# Mutating a minibinder against a GAF domain-containing protein

The target is a GAF domain-containing protein from Planctomycetota.

Target sequence: MDAIDFAMATIPSDIVLATDATIALSAIIRAFAAHTGTLHFLGTDGMLHLAAFHGAIPAPVMEHIRTIAIGKGMAGVCAELNEPVSWCNLNRDGSGVVQSGARSLGLAGSIVVPVRSGAAMVGTLGIANTGERTFTDAETALLIECGSSLLRFRPVPA

Starting binder sequence: MKKEDKEEILRFLRENPDNPSAFVYVAALVFADDDLGNDEEFMRELEELFRAFKERMKELEAQ

A model of the two together, with the target as the first chain:
Amino acid sequence: MDAIDFAMATIPSDIVLATDATIALSAIIRAFAAHTGTLHFLGTDGMLHLAAFHGAIPAPVMEHIRTIAIGKGMAGVCAELNEPVSWCNLNRDGSGVVQSGARSLGLAGSIVVPVRSGAAMVGTLGIANTGERTFTDAETALLIECGSSLLRFRPVPA
Amino acid sequence: MKKEDKEEILRFLRENPDNPSAFVYVAALVFADDDLGNDEEFMRELEELFRAFKERMKELEAQ
Repeated sequence: MDAIDFAMATIPSDIVLATDATIALSAIIRAFAAHTGTLHFLGTDGMLHLAAFHGAIPAPVMEHIRTIAIGKGMAGVCAELNEPVSWCNLNRDGSGVVQSGARSLGLAGSIVVPVRSGAAMVGTLGIANTGERTFTDAETALLIECGSSLLRFRPVPA
Repeated sequence: MKKEDKEEILRFLRENPDNPSAFVYVAALVFADDDLGNDEEFMRELEELFRAFKERMKELEAQ
């Protein structure tokens, strides 16, 4: 399937033409056939701040993702490394970050990519499915490109 | 995490039993929060909800 990736070699126009971050994120989720996703931008305080999300979130969960410290959770690790982070192999790493309870839930279809301005990480873009899913290098690269198109929604530094 | 917050999470999932985003977000929180993952009572209830959700998703895909 190298000749035609269903995520396409170019960014779909509904992502590029979206008038706000929530619309753009929803279009990305559709393009990747994902179930949900989040967008965070790095603030002047050194924390990731939620810029858009998709779907229903319990209030206590929302309070945890509204602001994310570097190195914490998938988004925080992605920001720290400035590299894609995939959930599907976290149990296999034996890192201790994936607790026995999280393993028992069977969730294994998440990826977070850095949103970059040039080479610099300025945010994170995450998508997820409820079932097992492995994201190919082509899908990961396209997701990074989608993240680059979201820079227009980045808050202006004071 | 407060007991009230844990009960709210469980209630939300019971009220949204076929909403994938709710389950993904809760699973992501359990991954990031050691206190939740080590709370055996909470995790037992959560695992039942996740099992039921996954069974329901299989049924919908088979149609």

All structures and binding outcomes here are computational predictions, and none has been measured.

## 1. Ser21 to Ala

Binder Ser21, early in helix 2, rests against target Gly55 and hydrogen-bonds to the backbone of target Ala56. With Ala in its place, the modelled interface is essentially unchanged, and the starting design remains the incumbent, the best so far. Ala keeps the Gly55 contact without the hydrogen bond, which suggests that the bond contributes little.

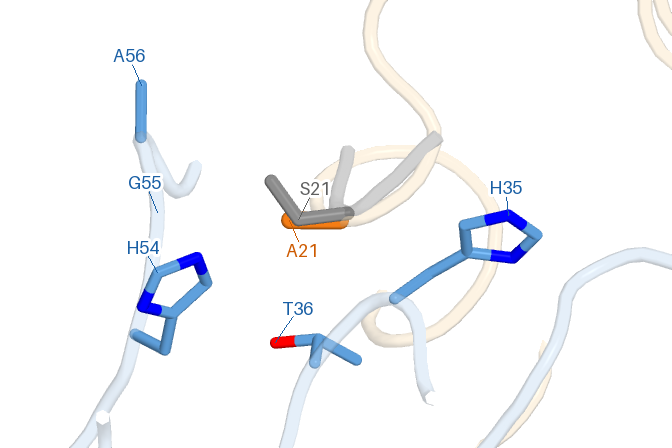
Binder Ser21 to Ala near target Gly55 and Ala56, with the old side chain gray, the new one orange and target residues blue. In every panel, a dashed line is a polar contact in that particular model; the text counts only contacts that most of the models share.

## 2. Ser21 to Met, Asn38 to Leu, Phe53 to Leu

Binder Ser21 sits against the target's Gly55–Ala56 loop, Asn38 in helix 3 grazes target Gln99, and Phe53 in helix 4 meets target Thr130. The modelled interface deteriorates sharply. The mutant has no reliably predicted binding position, so its contacts cannot be read. Met may be too long for position 21, but either of the other mutations could be responsible.

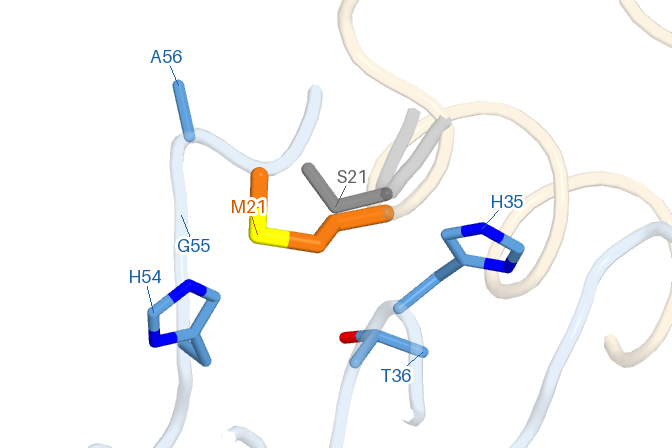
Binder Ser21 to Met, with target His54, Gly55 and Ala56.

## 3. Val24 to Ile

In binder helix 2, Val24 lies against target Thr36 and Thr130. Changing it to Ile improves the modelled interface, making this mutant the incumbent. Ile keeps those contacts and also reaches target Ala128 and Asn129. Its extra carbon probably fills space that Val leaves open, while preserving the branched, nonpolar shape.

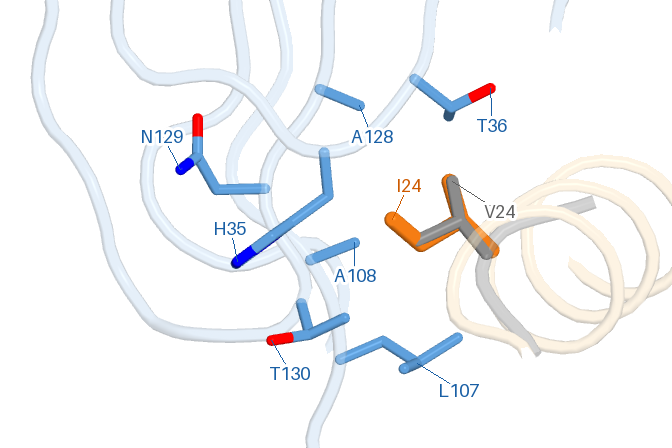
Binder Val24 to Ile among target Thr36, Ala128, Asn129 and Thr130.

## 4. Ala27 to Ile

A turn further along the helix, binder Ala27 touches target Leu107. The modelled interface deteriorates with Ile here, and the incumbent stays. Ile meets target Leu105 instead, while binder Val30 loses its contact with that leucine and binder Lys54 loses its hydrogen bond to the Leu105 backbone. The added bulk seems to displace neighbours that were already well seated.

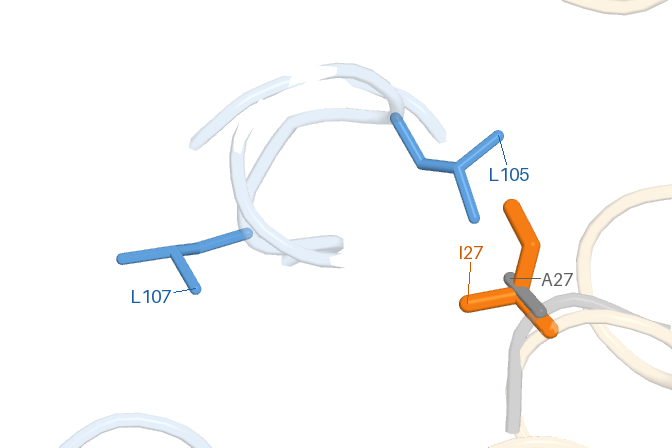
Binder Ala27 to Ile beside target Leu105 and Leu107.

## 5. Ser21 to Ala

In the incumbent carrying Ile24, binder Ser21 hydrogen-bonds to target Thr36 and the His54 backbone, and touches Gly55. Ala leaves the modelled interface about level and is not adopted. Only the Gly55 contact survives at this position, and binder Tyr25 slips off target Ile65. A hydroxyl gives up bonds to water when it is buried, which may explain why its interface bonds bring so little net benefit.

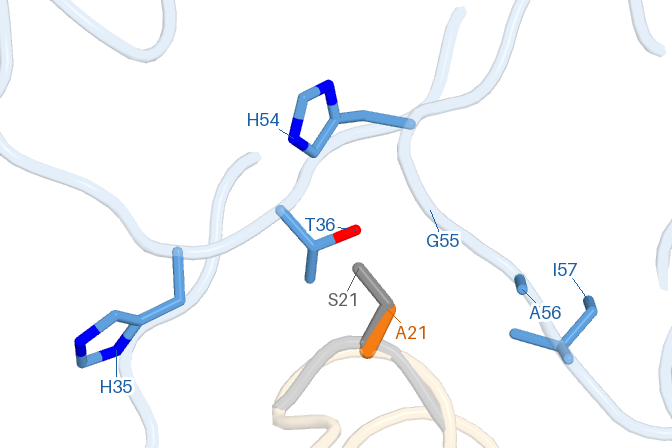
Binder Ser21 to Ala near target Thr36, His54 and Gly55.

## 6. Phe12 to Glu, Lys54 to Arg

Phe12 in binder helix 1 covers target Ala56, Ile57 and Pro58, while Lys54 in helix 4 hydrogen-bonds to the target's Leu105 backbone. This mutant's modelled interface deteriorates, so it is set aside. Arg preserves the hydrogen bond, but Glu reaches only Pro58, and binder Val26 loses hold of that proline. Putting a charge on a nonpolar loop is a plausible cause, although the two mutations are not separated.

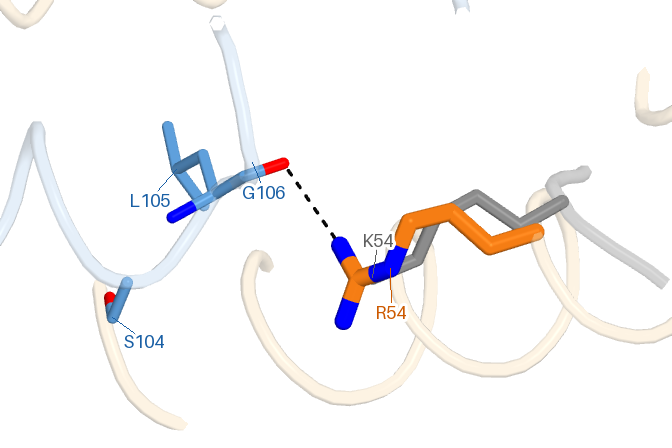
Binder Lys54 to Arg beside target Ser104, Leu105 and Gly106.

## 7. Tyr25 to Phe, Asp34 to Glu, Lys54 to Arg

Binder Tyr25, in helix 2, nestles among target Thr36, Thr38, Ile57, Val61 and Ile65 and hydrogen-bonds to the Gly37 backbone. Binder Asp34, in helix 3, bonds to target Gln99, and Lys54 to the target's Leu105 backbone. The modelled interface improves, and all three mutations enter the incumbent.

Phe keeps most of the ring's contacts without the hydrogen bond, and Glu simply leans on Gln99. Arg retains the backbone bond and adds contact with target Gly106 and Leu107. Burying one less hydroxyl could help, as could Arg's broader reach, but the gain belongs to the set.

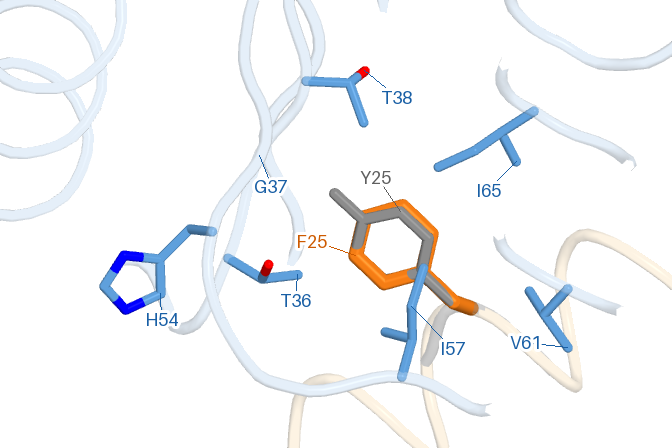
Binder Tyr25 to Phe among target Thr36, Gly37, Thr38, Ile57 and Ile65.

## 8. Asp5 to Ser

Asp5, early in binder helix 1, touches target Pro60. With Ser, the modelled interface deteriorates severely, and the incumbent stands. Ser still touches Pro60, so the local contacts do not explain the loss. Further away, binder Asn19 loses a hydrogen bond to the target's Ala56 backbone and Ser21 switches bonding partners, hinting at a shift in how the binder sits.

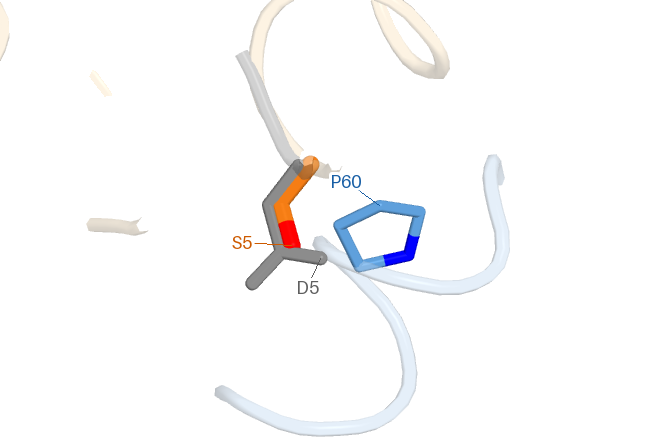
Binder Asp5 to Ser next to target Pro60.

## 9. Ser21 to Ala, Ala32 to Asp, Gly37 to Ala

Binder Ser21 bonds to target Thr36 and His54. Ala32, late in helix 2, skims target His64, Lys72 and Gly73, and Gly37 in helix 3 has no consistent partner. The modelled interface barely changes, and none of the mutations is kept. Ala21 retains Gly55, Asp32 hydrogen-bonds to His64, and Ala37 brushes target Gln99 and Gly101. The new bond may be too exposed to water to matter much.

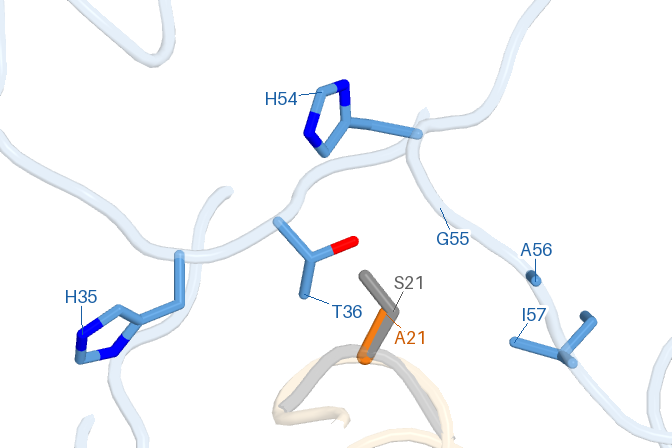
Binder Ser21 to Ala, with target Thr36, His54, Gly55 and Ala56.

## 10. Phe25 to Tyr, Phe31 to Tyr, Gly37 to Ser

Binder Phe25 contacts target Thr36, Thr38, Ile57 and Ile65. Phe31, also in helix 2, occupies a pocket formed by target Gly73, Met74, Trp87, Val98 and Ala102, while binder Gly37 stays clear of the target. The modelled interface deteriorates greatly, and the mutant is dropped.

Tyr25 regains hydrogen bonds and Ser37 finds no partner, but Tyr31 keeps only Trp87. The largely nonpolar pocket may have no place for a hydroxyl. That is the most visible damage, though this mutant cannot assign the blame.

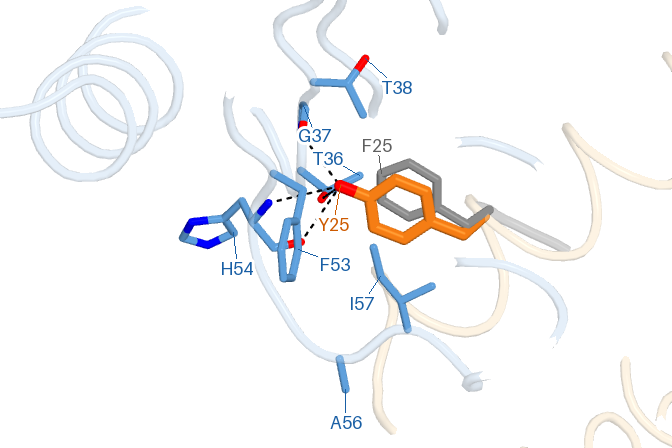
Binder Phe25 to Tyr near target Thr36, Gly37, Thr38, His54 and Ile57.

## 11. Phe50 to Leu

From binder helix 4, Phe50 spans target Leu105 and Leu107. Leu makes the modelled interface deteriorate and is not kept. Here it reaches only Leu105, and binder Val30 and Met43 both lose target Gly101. Leu is also hydrophobic, so the likely shortfall is size and shape: a broad ring covers this patch more fully.

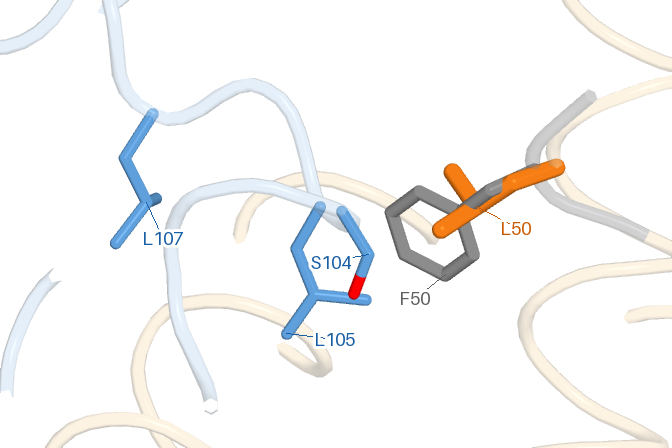
Binder Phe50 to Leu against target Leu105 and Leu107.

## 12. Ser21 to Ala, Ala22 to Pro

Binder Ser21 bonds to target Thr36 and His54, and its neighbour Ala22 only skims target Ala56, Ile57 and Pro58. Together, these mutations improve the modelled interface, and the mutant becomes the incumbent.

Ala21 keeps Gly55, while Pro22 settles onto Ala56 and Pro58. Binder Ile24 gains target His35, and Phe25 trades Ile65 for His54 and Gly55. Proline fits well in a helix's first turn, where it may stiffen the backbone while offering a nonpolar ring. The earlier neutrality of Ala21 points toward Pro22, but the two could depend on each other.

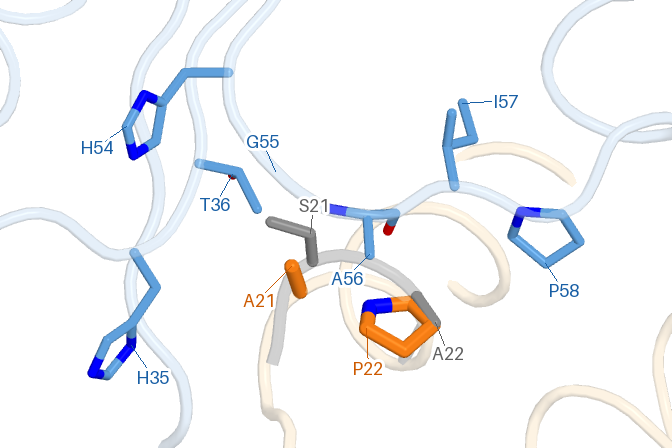
Binder Ser21 to Ala and Ala22 to Pro along target Gly55, Ala56, Ile57 and Pro58.

## 13. Phe12 to Val, Ala32 to Gly, Phe50 to Leu

Binder Phe12 lies on target Ile57 and Pro58, Ala32 grazes Lys72 and Gly73, and Phe50 covers Leu105 and Leu107. A large deterioration of the modelled interface follows, leaving the incumbent in place. Val12 holds only Pro58, Gly32 has no stable contact, and Leu50 reaches both leucines this time. Leu50 was already unfavourable alone; shrinking a second ring and putting flexible Gly in a helix may add to the cost.

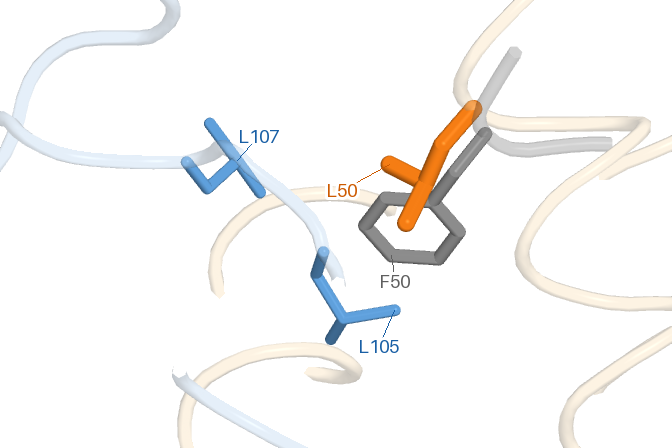
Binder Phe50 to Leu, with target Leu105 and Leu107.

## 14. Ala32 to Asp

Binder Ala32 makes only glancing contact with target Lys72 and Gly73. The modelled interface holds steady with Asp, and the incumbent keeps Ala. Asp merely brushes target Gly73 and Met74. This position probably lies at the rim, where a charged group can stay in water.

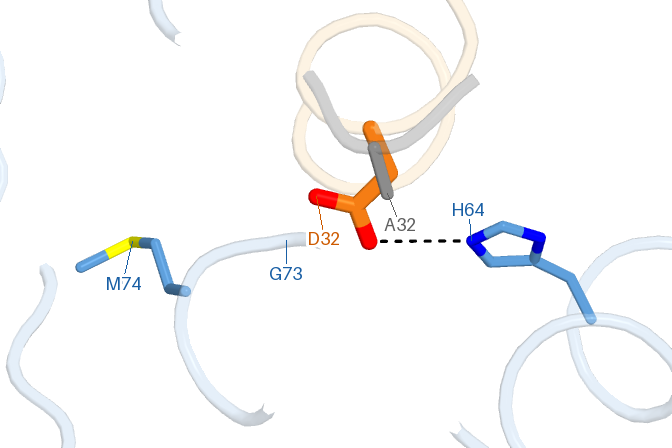
Binder Ala32 to Asp near target His64, Gly73 and Met74.

## 15. Met1 to Phe, Asn19 to Gly, Glu47 to Ala

Binder Met1 touches target His64, and Asn19, in the loop before helix 2, grazes Ala56. Glu47 in helix 4 lies against target Ser104 and hydrogen-bonds to it. The modelled interface deteriorates markedly, so the mutant is discarded. Phe1 adds target Pro60, but Gly19 loses contact and Ala47 only skims Leu105. The lost Ser104 bond or a looser loop could each contribute.

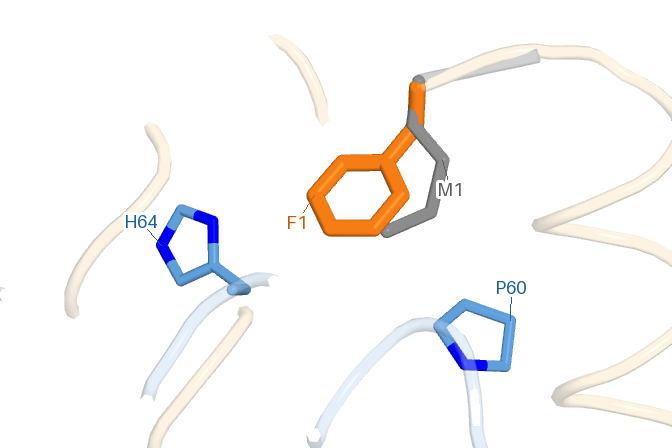
Binder Met1 to Phe beside target Pro60 and His64.

## 16. Ala32 to Asp, Asp33 to Ser

Binder Ala32 lightly touches target Lys72 and Gly73, and Asp33, in the following loop, just reaches target His64. There is no appreciable change in the modelled interface, and the incumbent remains. Asp32 rests on Gly73 while Ser33 has no regular partner, consistent with both positions being peripheral.

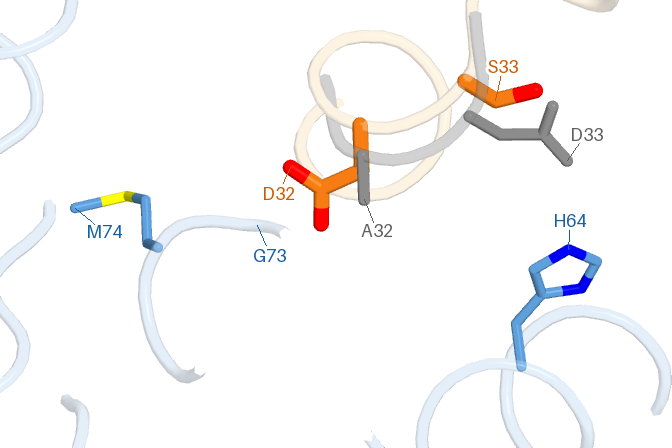
Binder Ala32 to Asp and Asp33 to Ser near target His64, Gly73 and Met74.

## 17. Ile9 to Trp

Ile9 in binder helix 1 fits against Pro60 and Val61 on a target helix. With Trp, the modelled interface deteriorates steeply, and Ile stays. Trp touches the same residues, but binder Phe12 loses target Ile57, Phe25 loses His54, and Asp5 comes close to the like-charged target Glu63. The large ring probably forces helix 1 into a poorer position.

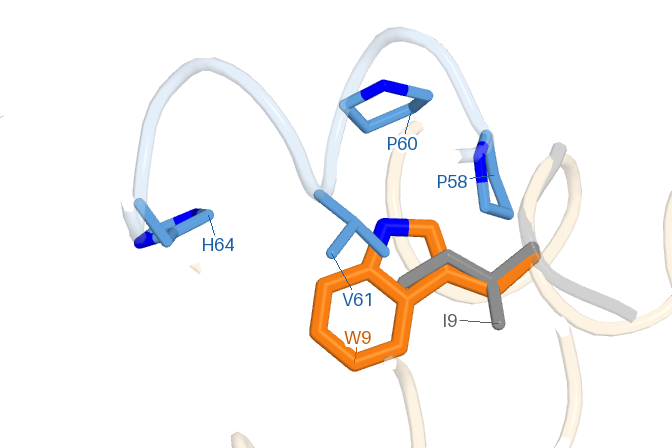
Binder Ile9 to Trp against target Pro60 and Val61.

## 18. Ala32 to Asp, Glu61 to Ala

Binder Ala32 sits at the edge of target Lys72 and Gly73, and Glu61, late in helix 4, has no lasting target contact. The modelled interface comes out much the same, so neither mutation is carried forward. Asp32 now touches target His64, and Ala61 stays out of contact. Asp32's changing partners across mutants suggest that it has no well-defined site.

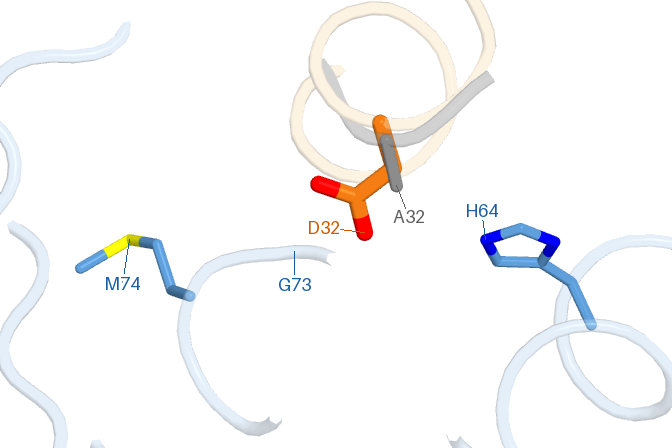
Binder Ala32 to Asp, with target His64, Gly73 and Met74.

## 19. Pro22 to Phe, Leu29 to Arg, Arg54 to Glu

Binder Pro22 rests on target Ala56 and Pro58, Leu29 in helix 2 meets Val61 and His64, and Arg54 bonds to the Leu105 backbone. The modelled interface deteriorates drastically, and the incumbent is retained. No dependable bound arrangement emerges, so the cause is uncertain. Phe may crowd the loop, Arg brings charge to a nonpolar contact, and Glu cannot donate a hydrogen bond to a backbone carbonyl.

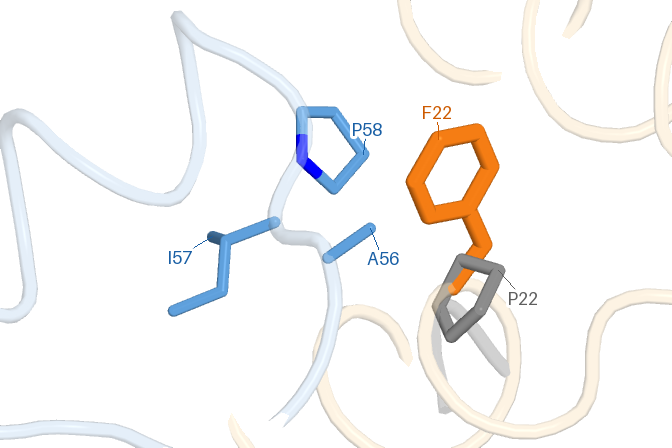
Binder Pro22 to Phe near target Ala56, Ile57 and Pro58.

## The resulting design

The best design is the incumbent from mutant 12. It carries Ser21 to Ala, Ala22 to Pro, Val24 to Ile, Tyr25 to Phe, Asp34 to Glu and Lys54 to Arg. Its modelled interface is confidently predicted and greatly improved over the start.

Final binder sequence: MKKEDKEEILRFLRENPDNPAPFIFVAALVFADEDLGNDEEFMRELEELFRAFRERMKELEAQ

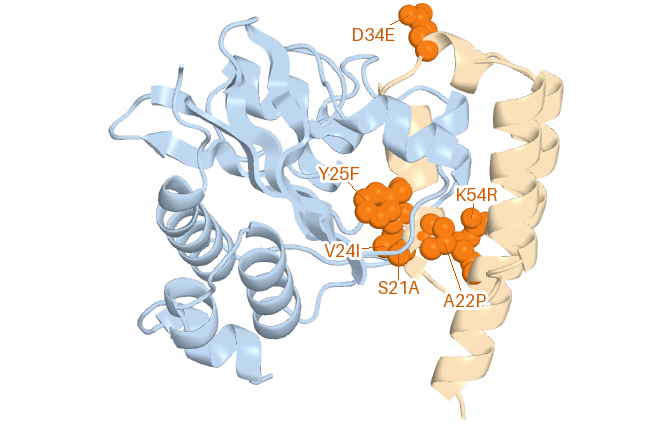
The whole final complex, with the target pale blue, the binder pale orange and side chains that differ from the start as orange spheres.

## What this target wants from a binder

The predictions favour a closely fitted, mostly nonpolar face centred on binder helix 2. Ile24 fills the space by target Thr36 and Ala128 to Thr130, and is the only mutation to improve the model on its own. Phe25 lies against target Thr38 and Ile57, Leu29 against Val61 and His64, and Phe31 in the pocket around Met74 and Trp87. Small residues suit positions 21 and 27, and Ala21 paired with Pro22 suits the target's Gly55–Pro58 loop.

The flanking helices extend that face. In helix 1, the models favour Asp5 and a medium-sized Ile9 by target Pro60, with the Phe12 ring over Ile57 and Pro58. In helix 4, they favour Phe50 over target Leu105 and Leu107. The best design also keeps Glu47 bonded to target Ser104 and a hydrogen-bond donor, Arg54, at the Leu105 backbone.

The predictions argue against extra bulk at binder positions 9 and 27, Leu at 50 and Ser at 5. Less certainly, because the mutations came in groups, they disfavour losing the ring at 12, adding a hydroxyl at 31, and placing large residues at 21 or 22 or a charge at 29. Binder positions 32, 33 and 61 tolerate the changes tried without predicted gain. Across these models, fitting the available space appears to matter more than adding hydrogen bonds.